Our target was a YecA family protein from Roseobacteraceae, possibly a single domain of it, and our binder was a nanobody. Every structure here is a model, and every verdict on binding is a prediction drawn from that model, not a measurement.

Target sequence: MDQSDQELDRLNALLHALPAENMPMALSELDGYIVGVLACPEMIPPSEWLPQVWGETGEAEFPDQQSAEETVGAVMAHYNSVVEAITGSLWVEPIY

Starting nanobody: EVQLVESGGGLVQAGGSLRLSCVASGITYSLNKMAWYRQPPGNERDWVATIIYGIKVYADSVKGRFTVSRDNAKNTLYLQMNSLEPEDTATYYCWDYDAGIWGQGTLVTVSS

Modelled complex:
């Protein structure tokens, strides 16, 4: 079983559960956003980019701490997976 | 080293309001994952509210009455407490999850 597919499905569900009035990012927007953050020549820490996922104000009220931690964790895991994909894109042929 | 200092506590009548502050200082600090707890006299420390990268979560007993917020420019976490009840009487502490530290606490007394 490919755990990355299950993680993406769960992340998509968590993003859809965010309050719509805050205008949170959809999964496709999040992907482009993360790529843009990583393309910046200066490091952008999670404290600056993560809140924008929740909506324009960078704030959202959640019903409980478990759902809050799960949502933050899912976004961070996806961010880290994009980092790995980008850093692993270099092809290096072996020299015999 | 990070230090947390709470302030804004005091004596208030039931139905009143107070705003608590928690000022963070140190060489490296983070207000990214912070919480408010309270310890009523003679009781255990109870969770009140958490803020995680802008996400806010509240204990059922304070929902609709308390609001947690932060001001990054001032390195300060706030707890706005409205419609206070005698049951809200406690020493209030801020907690930084990343640093693993407590503040010293500020006493709130709500009289009937």
């Amino acid at each position: 079983m490919d755990q990355s597919d299950q993680e993406l499905d769960r992340l998509n569900a968590l993003l859809h559960a965010l309050p719509a009035e805050n205008m949170p990012m959809a999964l496709s927007e999040l992907d482009g956003y993360i790529v843009g953050v990583l393309a910046c020549p200066e490091m952008i820490p999670p404290s600056e980019w993560l809140p924008q996922v929740w909506g324009e104000t960078g704030e959202a009220e959640f019903p409980d701490q478990q759902s809050a931690e799960e949502t933050v964790g899912a976004v961070m895991a996806h961010y880290n997976s994009v980092v790995e994909a980008i850093t692993g894109s270099l092809w290096v042929e072996p020299i015999y | 080293e990070v230090q947390l200092v709470e302030s804004g506590g005091g004596l208030v009548q039931a139905g009143g309001s107070l705003r608590l502050s928690c000022v963070a200082s140190g060489i490296t600090y983070s207000l990214n994952k912070m919480a408010w707890y309270r310890q009523p006299p003679g009781n255990e420390r109870d969770w009140v509210a958490t803020i995680i990268y802008g996400i806010k979560v509240y204990a059922d007993s304070v929902k609709g009455r308390f609001t947690v917020s932060r001001d990054n420019a001032k390195n300060t976490l706030y707890l706005q407490m409205n419609s206070l009840e005698p049951e809200d009487t406690a020493t209030y502490y801020c907690w930084d999850y990343d640093a693993g530290i407590w503040g010293q606490g500020t006493l709130v007394t709500v009289s009937s």

Residues are numbered sequentially along each chain, without an antibody numbering scheme.

The nanobody sat mainly on its CDR2, which lay along a target loop running from Gly58 to Asp64 and reached the helices on either side. The binder's Gly54 and Lys56 made backbone hydrogen bonds with that loop, while its Ile52, Tyr53 and Ile55 met largely hydrophobic residues on the helices. CDR1 touched the target's Ser47 and Glu69, CDR3 reached Gln65, and the framework's Lys63 hydrogen-bonded to the backbone of the target's Pro63.

## Round 1: position 54

We began with Gly54 to Phe in CDR2, where the glycine shared a backbone hydrogen bond with the target's Ala60. When the mutation was introduced, predicted binding declined sharply. The model could not place the variant reliably. A large ring may be hard to accommodate where the two backbones come so close.

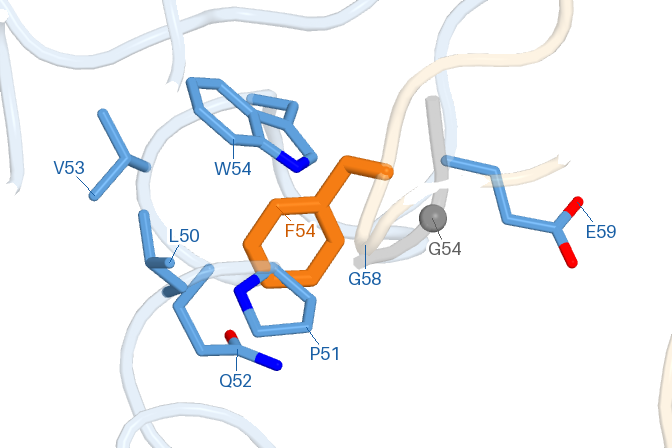
Gly54 to Phe, overlaid on the starting pose near the target's Pro51, Trp54 and Glu59, with the old side chain gray, the new one orange and target residues blue. Each close-up shows one of several predicted models, with close polar atoms joined by dashes; the text counts only contacts that most of the models share.

## Round 2: position 33

Next came Lys33 to Val in CDR1, replacing a lysine that formed a salt bridge with the target's Glu69. Following this mutation, the modelled complex was less stable. Valine made no lasting contact, probably because it is too short to reach the glutamate and has no polar group to offer it.

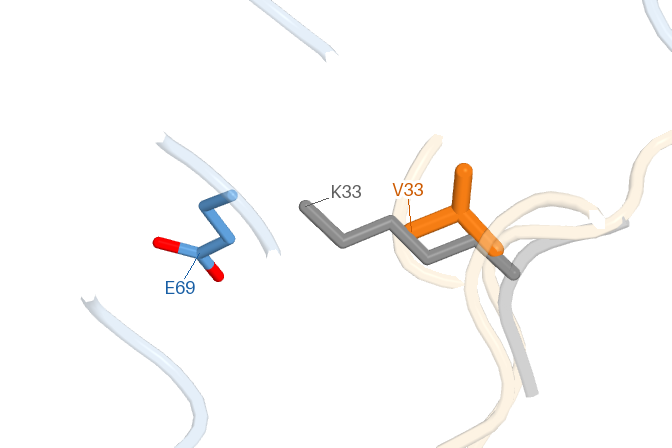
Lys33 to Val beside the target's Glu69.

## Round 3: position 55

Ile55 to Thr changed a CDR2 residue nestled against the target's Trp54, Phe62 and Ala68. Applied to the running best, it was predicted to disfavor binding strongly. No dependable pose emerged. Threonine brings a hydroxyl into a hydrophobic patch, where it may have lacked a partner.

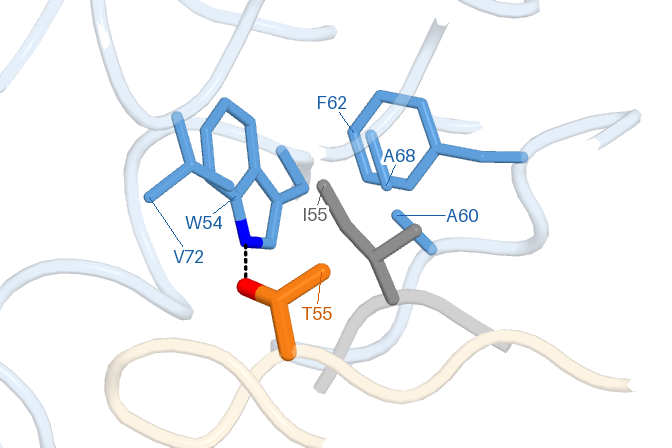
Ile55 to Thr among the target's Trp54, Phe62 and Ala68.

## Round 4: position 32

Asn32 to Pro altered a CDR1 residue resting on the target's Ser47. The predicted affinity exceeded that of the running best, and we carried Pro32 forward. Proline rested on the same serine, so that contact does not explain the gain. In this model the binder's Ser30 also hydrogen-bonded to Ser47, while its Lys33 no longer held Glu69 steadily.

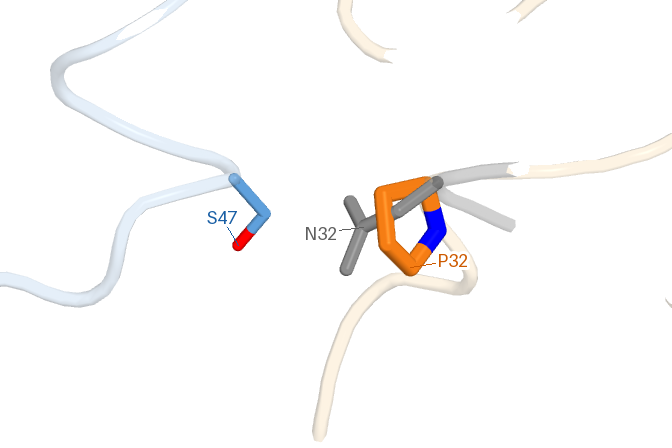
Asn32 to Pro next to the target's Ser47.

## Round 5: position 53

Tyr53 to Met replaced a CDR2 ring that lay against the target's Pro46, Ser47, Leu50 and Val72, with a backbone hydrogen bond to its Trp54. The outcome was a large loss of predicted binding. The variant's placement was uncertain. Methionine is hydrophobic too, but a thin, flexible chain probably cannot fill the space as a broad ring does.

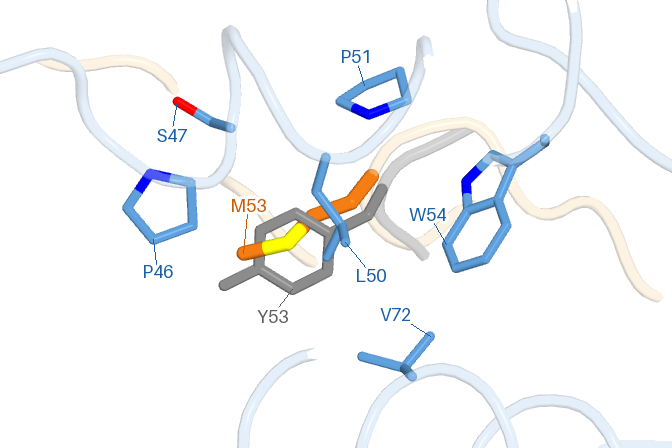
Tyr53 to Met among the target's Pro46, Ser47, Leu50 and Val72.

## Round 6: position 54

Gly54 to His returned us to the glycine paired with the target's Ala60. With histidine in the running best, computed binding fell steeply. Yet the backbone bond survived, the ring touched the target's Pro51 and Glu59, and the binder's Lys33 and Ile52 both engaged Glu69. Those additions do not account for a loss. Perhaps this turn needs a backbone shape that glycine adopts most easily.

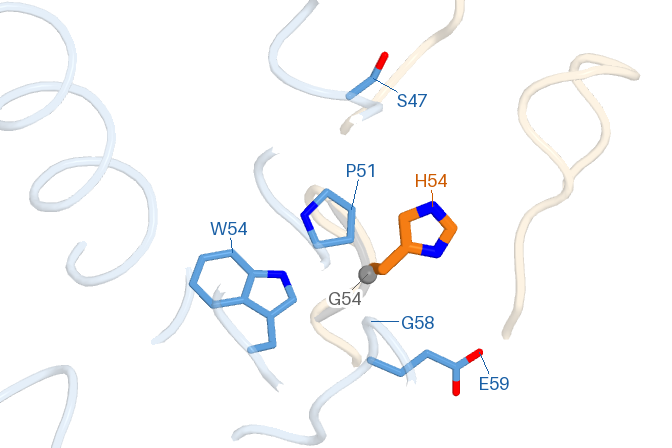
Gly54 to His near the target's Pro51 and Glu59.

## Round 7: position 56

Lys56 to Ile removed a CDR2 lysine that lay along the target's Glu59, formed a salt bridge with it, and paired its backbone with Ala60 and Phe62. Afterwards, the complex was predicted to be much less stable. The model found no convincing pose. Isoleucine cannot answer the glutamate's charge, and its branching may also have disturbed the backbone pairing.

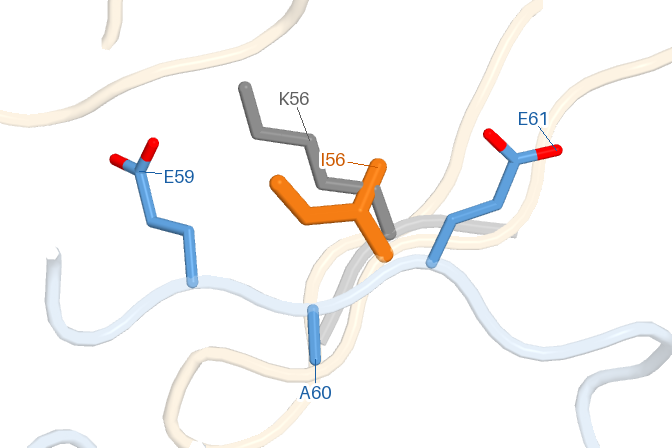
Lys56 to Ile beside the target's Glu59, Ala60 and Glu61.

## Round 8: position 54

Gly54 to Arg put a long, positive side chain on the residue bonded to the target's Ala60. In the model, this disfavored binding. Arginine kept that bond, touched the target's Pro51, hydrogen-bonded to its Gly58 backbone and formed a salt bridge with Glu59. However, the binder's Lys56 lost its packing on Glu59, and Ser30 its bond to Ser47. The new contacts apparently could not repay the cost of giving up glycine.

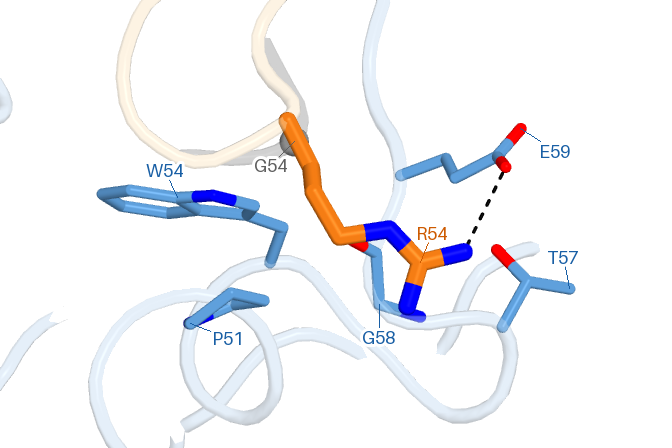
Gly54 to Arg near the target's Pro51, Gly58 and Glu59.

## Round 9: positions 53, 54 and 55

Three CDR2 mutations came together: Tyr53 to Leu, Gly54 to Glu and Ile55 to Ala. The old residues had covered the target's Pro46, Ser47, Leu50 and Val72, paired with its Ala60, and met its Trp54, Phe62 and Ala68. The expected affinity trailed the running best by a wide margin. No trustworthy pose was found. Positions 53 and 54 had already proved sensitive, but we could not pin the loss on any one mutation.

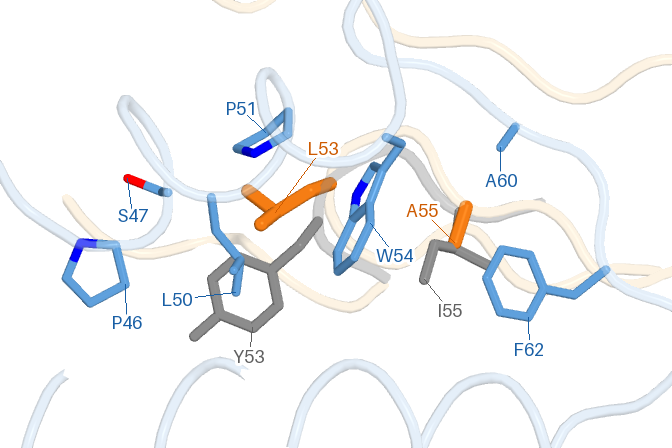
Tyr53 to Leu and Ile55 to Ala, overlaid on the earlier pose near the target's Pro46, Leu50, Trp54 and Phe62.

## Round 10: position 97

Tyr97 to Gly removed the CDR3 side chain that hydrogen-bonded to the target's Gln65. The outcome was a predicted loss of binding. Glycine made no persistent contact, and the bond from the binder's Ser30 to Ser47 also disappeared. The tyrosine's reach and hydroxyl were probably both useful.

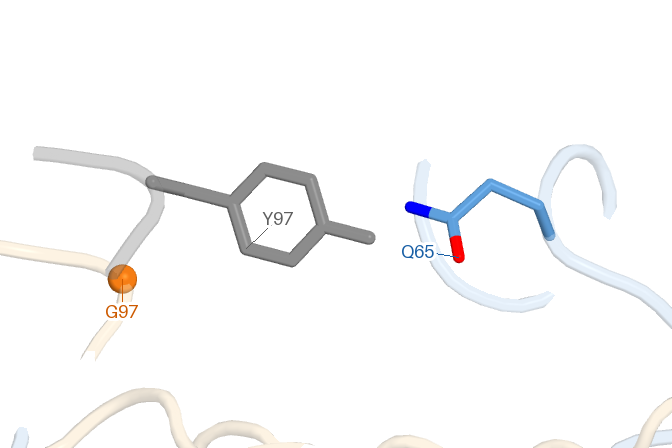
Tyr97 to Gly beside the target's Gln65.

## Round 11: position 52

Ile52 to Thr changed a CDR2 residue that by now only grazed the target's Gln65, Glu69 and Val72. When it entered the running best, predicted binding declined. Threonine held no regular contact, and the binder's Tyr97 lost its bond to Gln65, although the binder's Trp47 now touched that glutamine. A smaller, more polar residue may have left this spot underfilled.

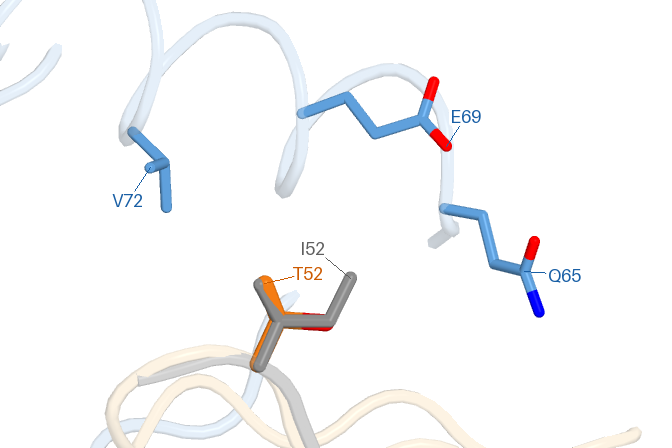
Ile52 to Thr near the target's Gln65, Glu69 and Val72.

## Round 12: position 97

Tyr97 to Leu offered a hydrophobic replacement for the tyrosine bonded to the target's Gln65. Following this mutation, the modelled complex was far less stable. Leucine made no sustained contact. Like glycine, it cannot supply the side-chain hydrogen bond, though the contacts do not tell us why its loss was larger.

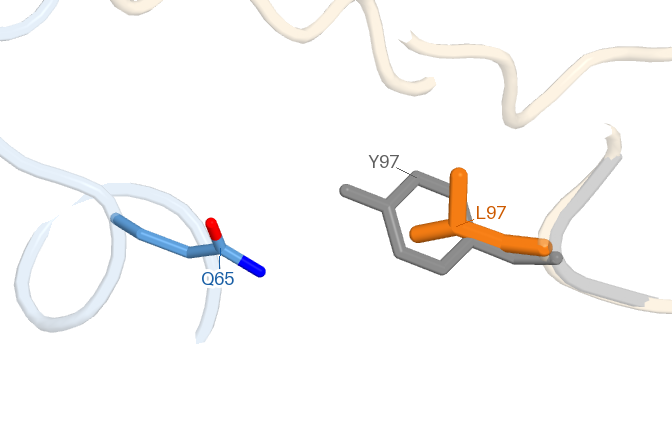
Tyr97 to Leu beside the target's Gln65.

## Round 13: position 58

Tyr58 to Ser shortened a CDR2 residue lying against the target's Glu61. Applied to the running best, it heavily disfavored predicted binding. Serine did not keep up the contact. The binder's Lys56 now touched Glu61, and its Ser30 let go of Ser47. The ring's broad surface was probably what mattered against this loop.

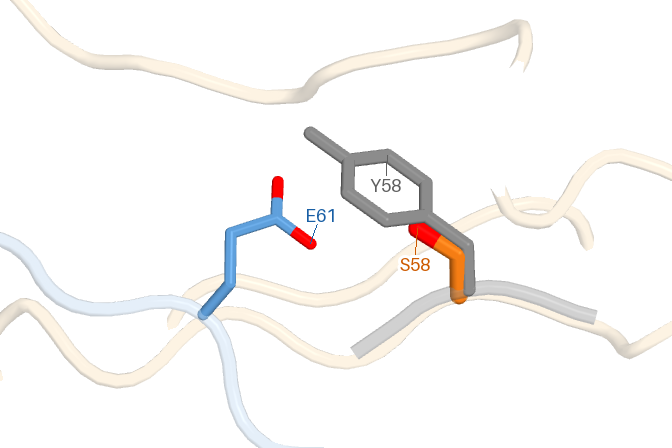
Tyr58 to Ser beside the target's Glu61.

## Round 14: position 33

Lys33 to Tyr replaced the CDR1 lysine, which had no consistent target contact in the running best. The computed affinity exceeded that of the running best, so Tyr33 stayed. It hydrogen-bonded to the target's Gln65 and Glu69 and lay against Glu69, which the binder's Ile52 now touched as well. A rigid ring with a polar tip seems to suit this helix, offering the reach that valine lacked.

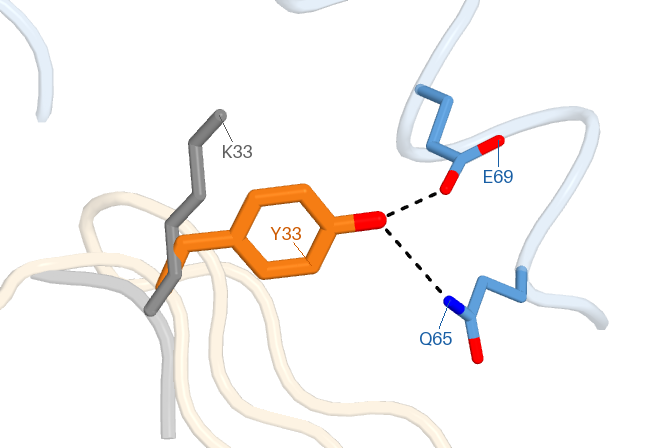
Lys33 to Tyr near the target's Gln65 and Glu69.

## Round 15: position 55

Ile55 to Ala, this time alone, trimmed the residue set against the target's Trp54, Phe62 and Ala68. The outcome was a gain in predicted binding, and we kept it. Alanine still met both aromatic residues, giving up only Ala68. Together with the threonine result, this suggests that the site cares more about nonpolar character than bulk, and a smaller residue may let CDR2 settle more comfortably.

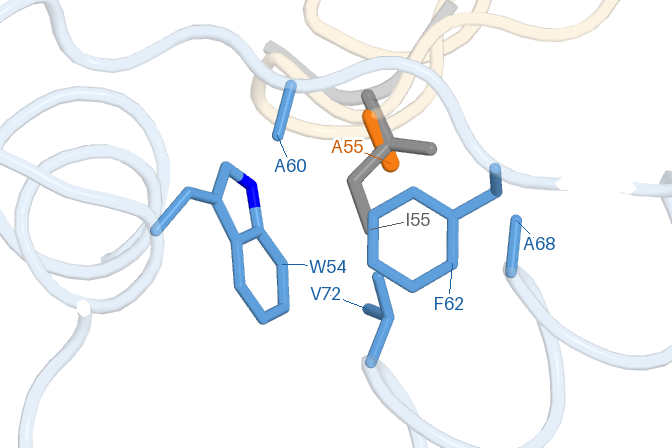
Ile55 to Ala among the target's Trp54, Phe62 and Ala68.

## Round 16: positions 33, 54 and 58

We then combined Tyr33 to His, Gly54 to Tyr and Tyr58 to His. The old residues had engaged the target's Gln65 and Glu69, its Ala60, and its Glu61, respectively. With all three introduced, predicted binding declined. His33 only brushed Glu69, Tyr54 kept the backbone bond and touched Pro51 and Glu59, and His58 hydrogen-bonded to Glu61. The binder's Pro32 also left Ser47. Losing Tyr33's bonds and replacing the glycine are both plausible causes, but their effects cannot be separated here.

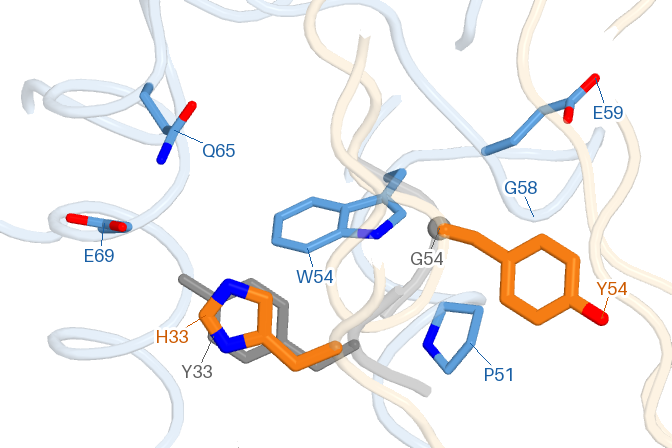
Gly54 to Tyr and Tyr33 to His near the target's Pro51, Glu59, Gln65 and Glu69.

## Round 17: position 30

Ser30 to Asp changed the CDR1 serine hydrogen-bonded to the target's Ser47. The complex was predicted to be about equally stable, and the running best stood. Aspartate kept the bond and added some packing, but came close to the target's Glu48. Repulsion between the two negative charges may have cancelled any benefit.

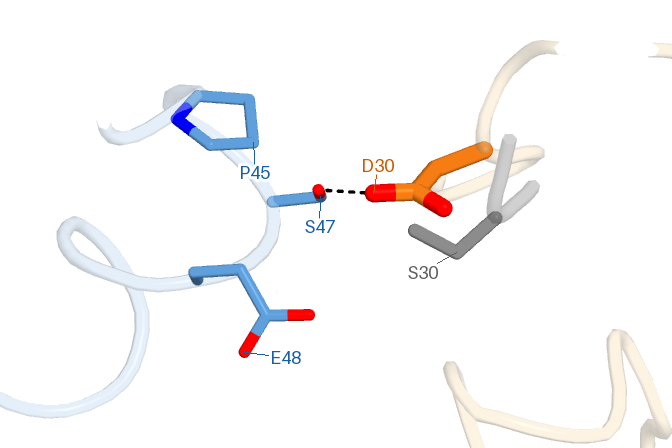
Ser30 to Asp near the target's Ser47 and Glu48.

## Round 18: position 32

Pro32 to Asp swapped out the proline resting on the target's Ser47. In the model, the mutation was essentially binding-neutral, and we retained proline. Aspartate touched the same serine, while the binder's Ser30 lost its hydrogen bond there. Since such different residues performed alike, proline's rigidity seems not to be essential.

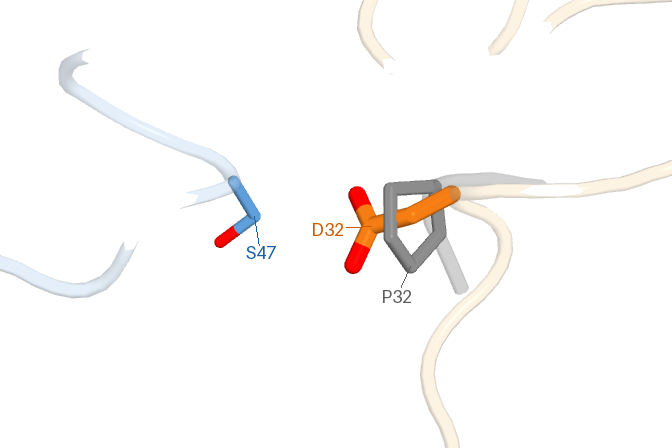
Pro32 to Asp next to the target's Ser47.

## Round 19: positions 30, 50 and 52

Ser30 to Asp came together with two CDR2 mutations, Thr50 to Leu and Ile52 to Tyr. The serine had hydrogen-bonded to the target's Ser47, the threonine had touched and hydrogen-bonded to Gln65, and the isoleucine had met Val72. The predicted affinity exceeded that of the running best, and all three were kept.

Asp30 bonded to and lay against Ser47, the binder's Leu50 rested on Gln65, and Tyr52 spanned Glu69 and Val72. Meanwhile the binder's Pro32 left Ser47, and its Tyr97 lost the bond to Gln65. Asp30 had been neutral alone, so fuller packing along the helix is a likely explanation, though neither CDR2 mutation was tested separately.

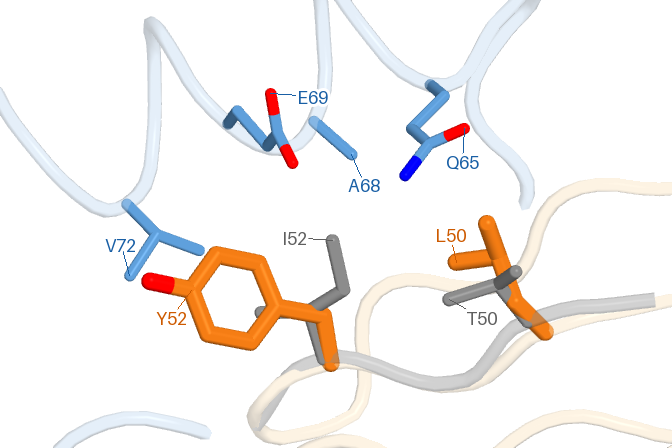
Ile52 to Tyr and Thr50 to Leu along the target's Gln65, Glu69 and Val72.

## What the target wants

The best design overall carried Asp30, Pro32, Tyr33, Leu50, Tyr52 and Ala55. Its interface was modelled with confidence, and its predicted binding was far better than at the start.

Final nanobody: EVQLVESGGGLVQAGGSLRLSCVASGITYDLPYMAWYRQPPGNERDWVALIYYGAKVYADSVKGRFTVSRDNAKNTLYLQMNSLEPEDTATYYCWDYDAGIWGQGTLVTVSS

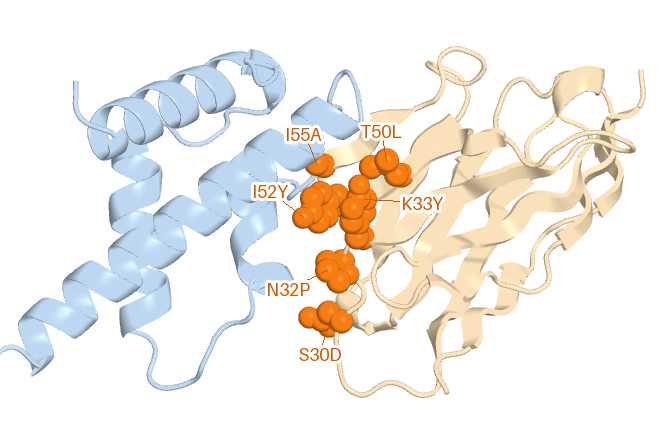
The final complex, with the target pale blue, the binder pale orange and the side chains that differ from the start as orange spheres.

The predictions favor a CDR2 that pairs its backbone with the target's loop and preserves its core. That means Tyr53 against the hydrophobic helix surfaces, glycine at 54, a small nonpolar residue at 55 beside the target's Trp54 and Phe62, Lys56 for Glu59, and Tyr58 for Glu61.

Along the target's helix from Gln65 to Val72, they favor a hydrogen-bonding tyrosine at binder position 33 and, more tentatively, larger side chains at 50 and 52. Tyrosine remained the preferred residue at 97, even though its hydrogen bond was absent from the final model. Positions 30 and 32, near the target's Ser47, allowed more latitude.

They argue against bulky residues at binder position 54, even ones that add contacts, against threonine at 52 or 55, and against giving up the lysine at 56 or the rings at 53, 58 and 97.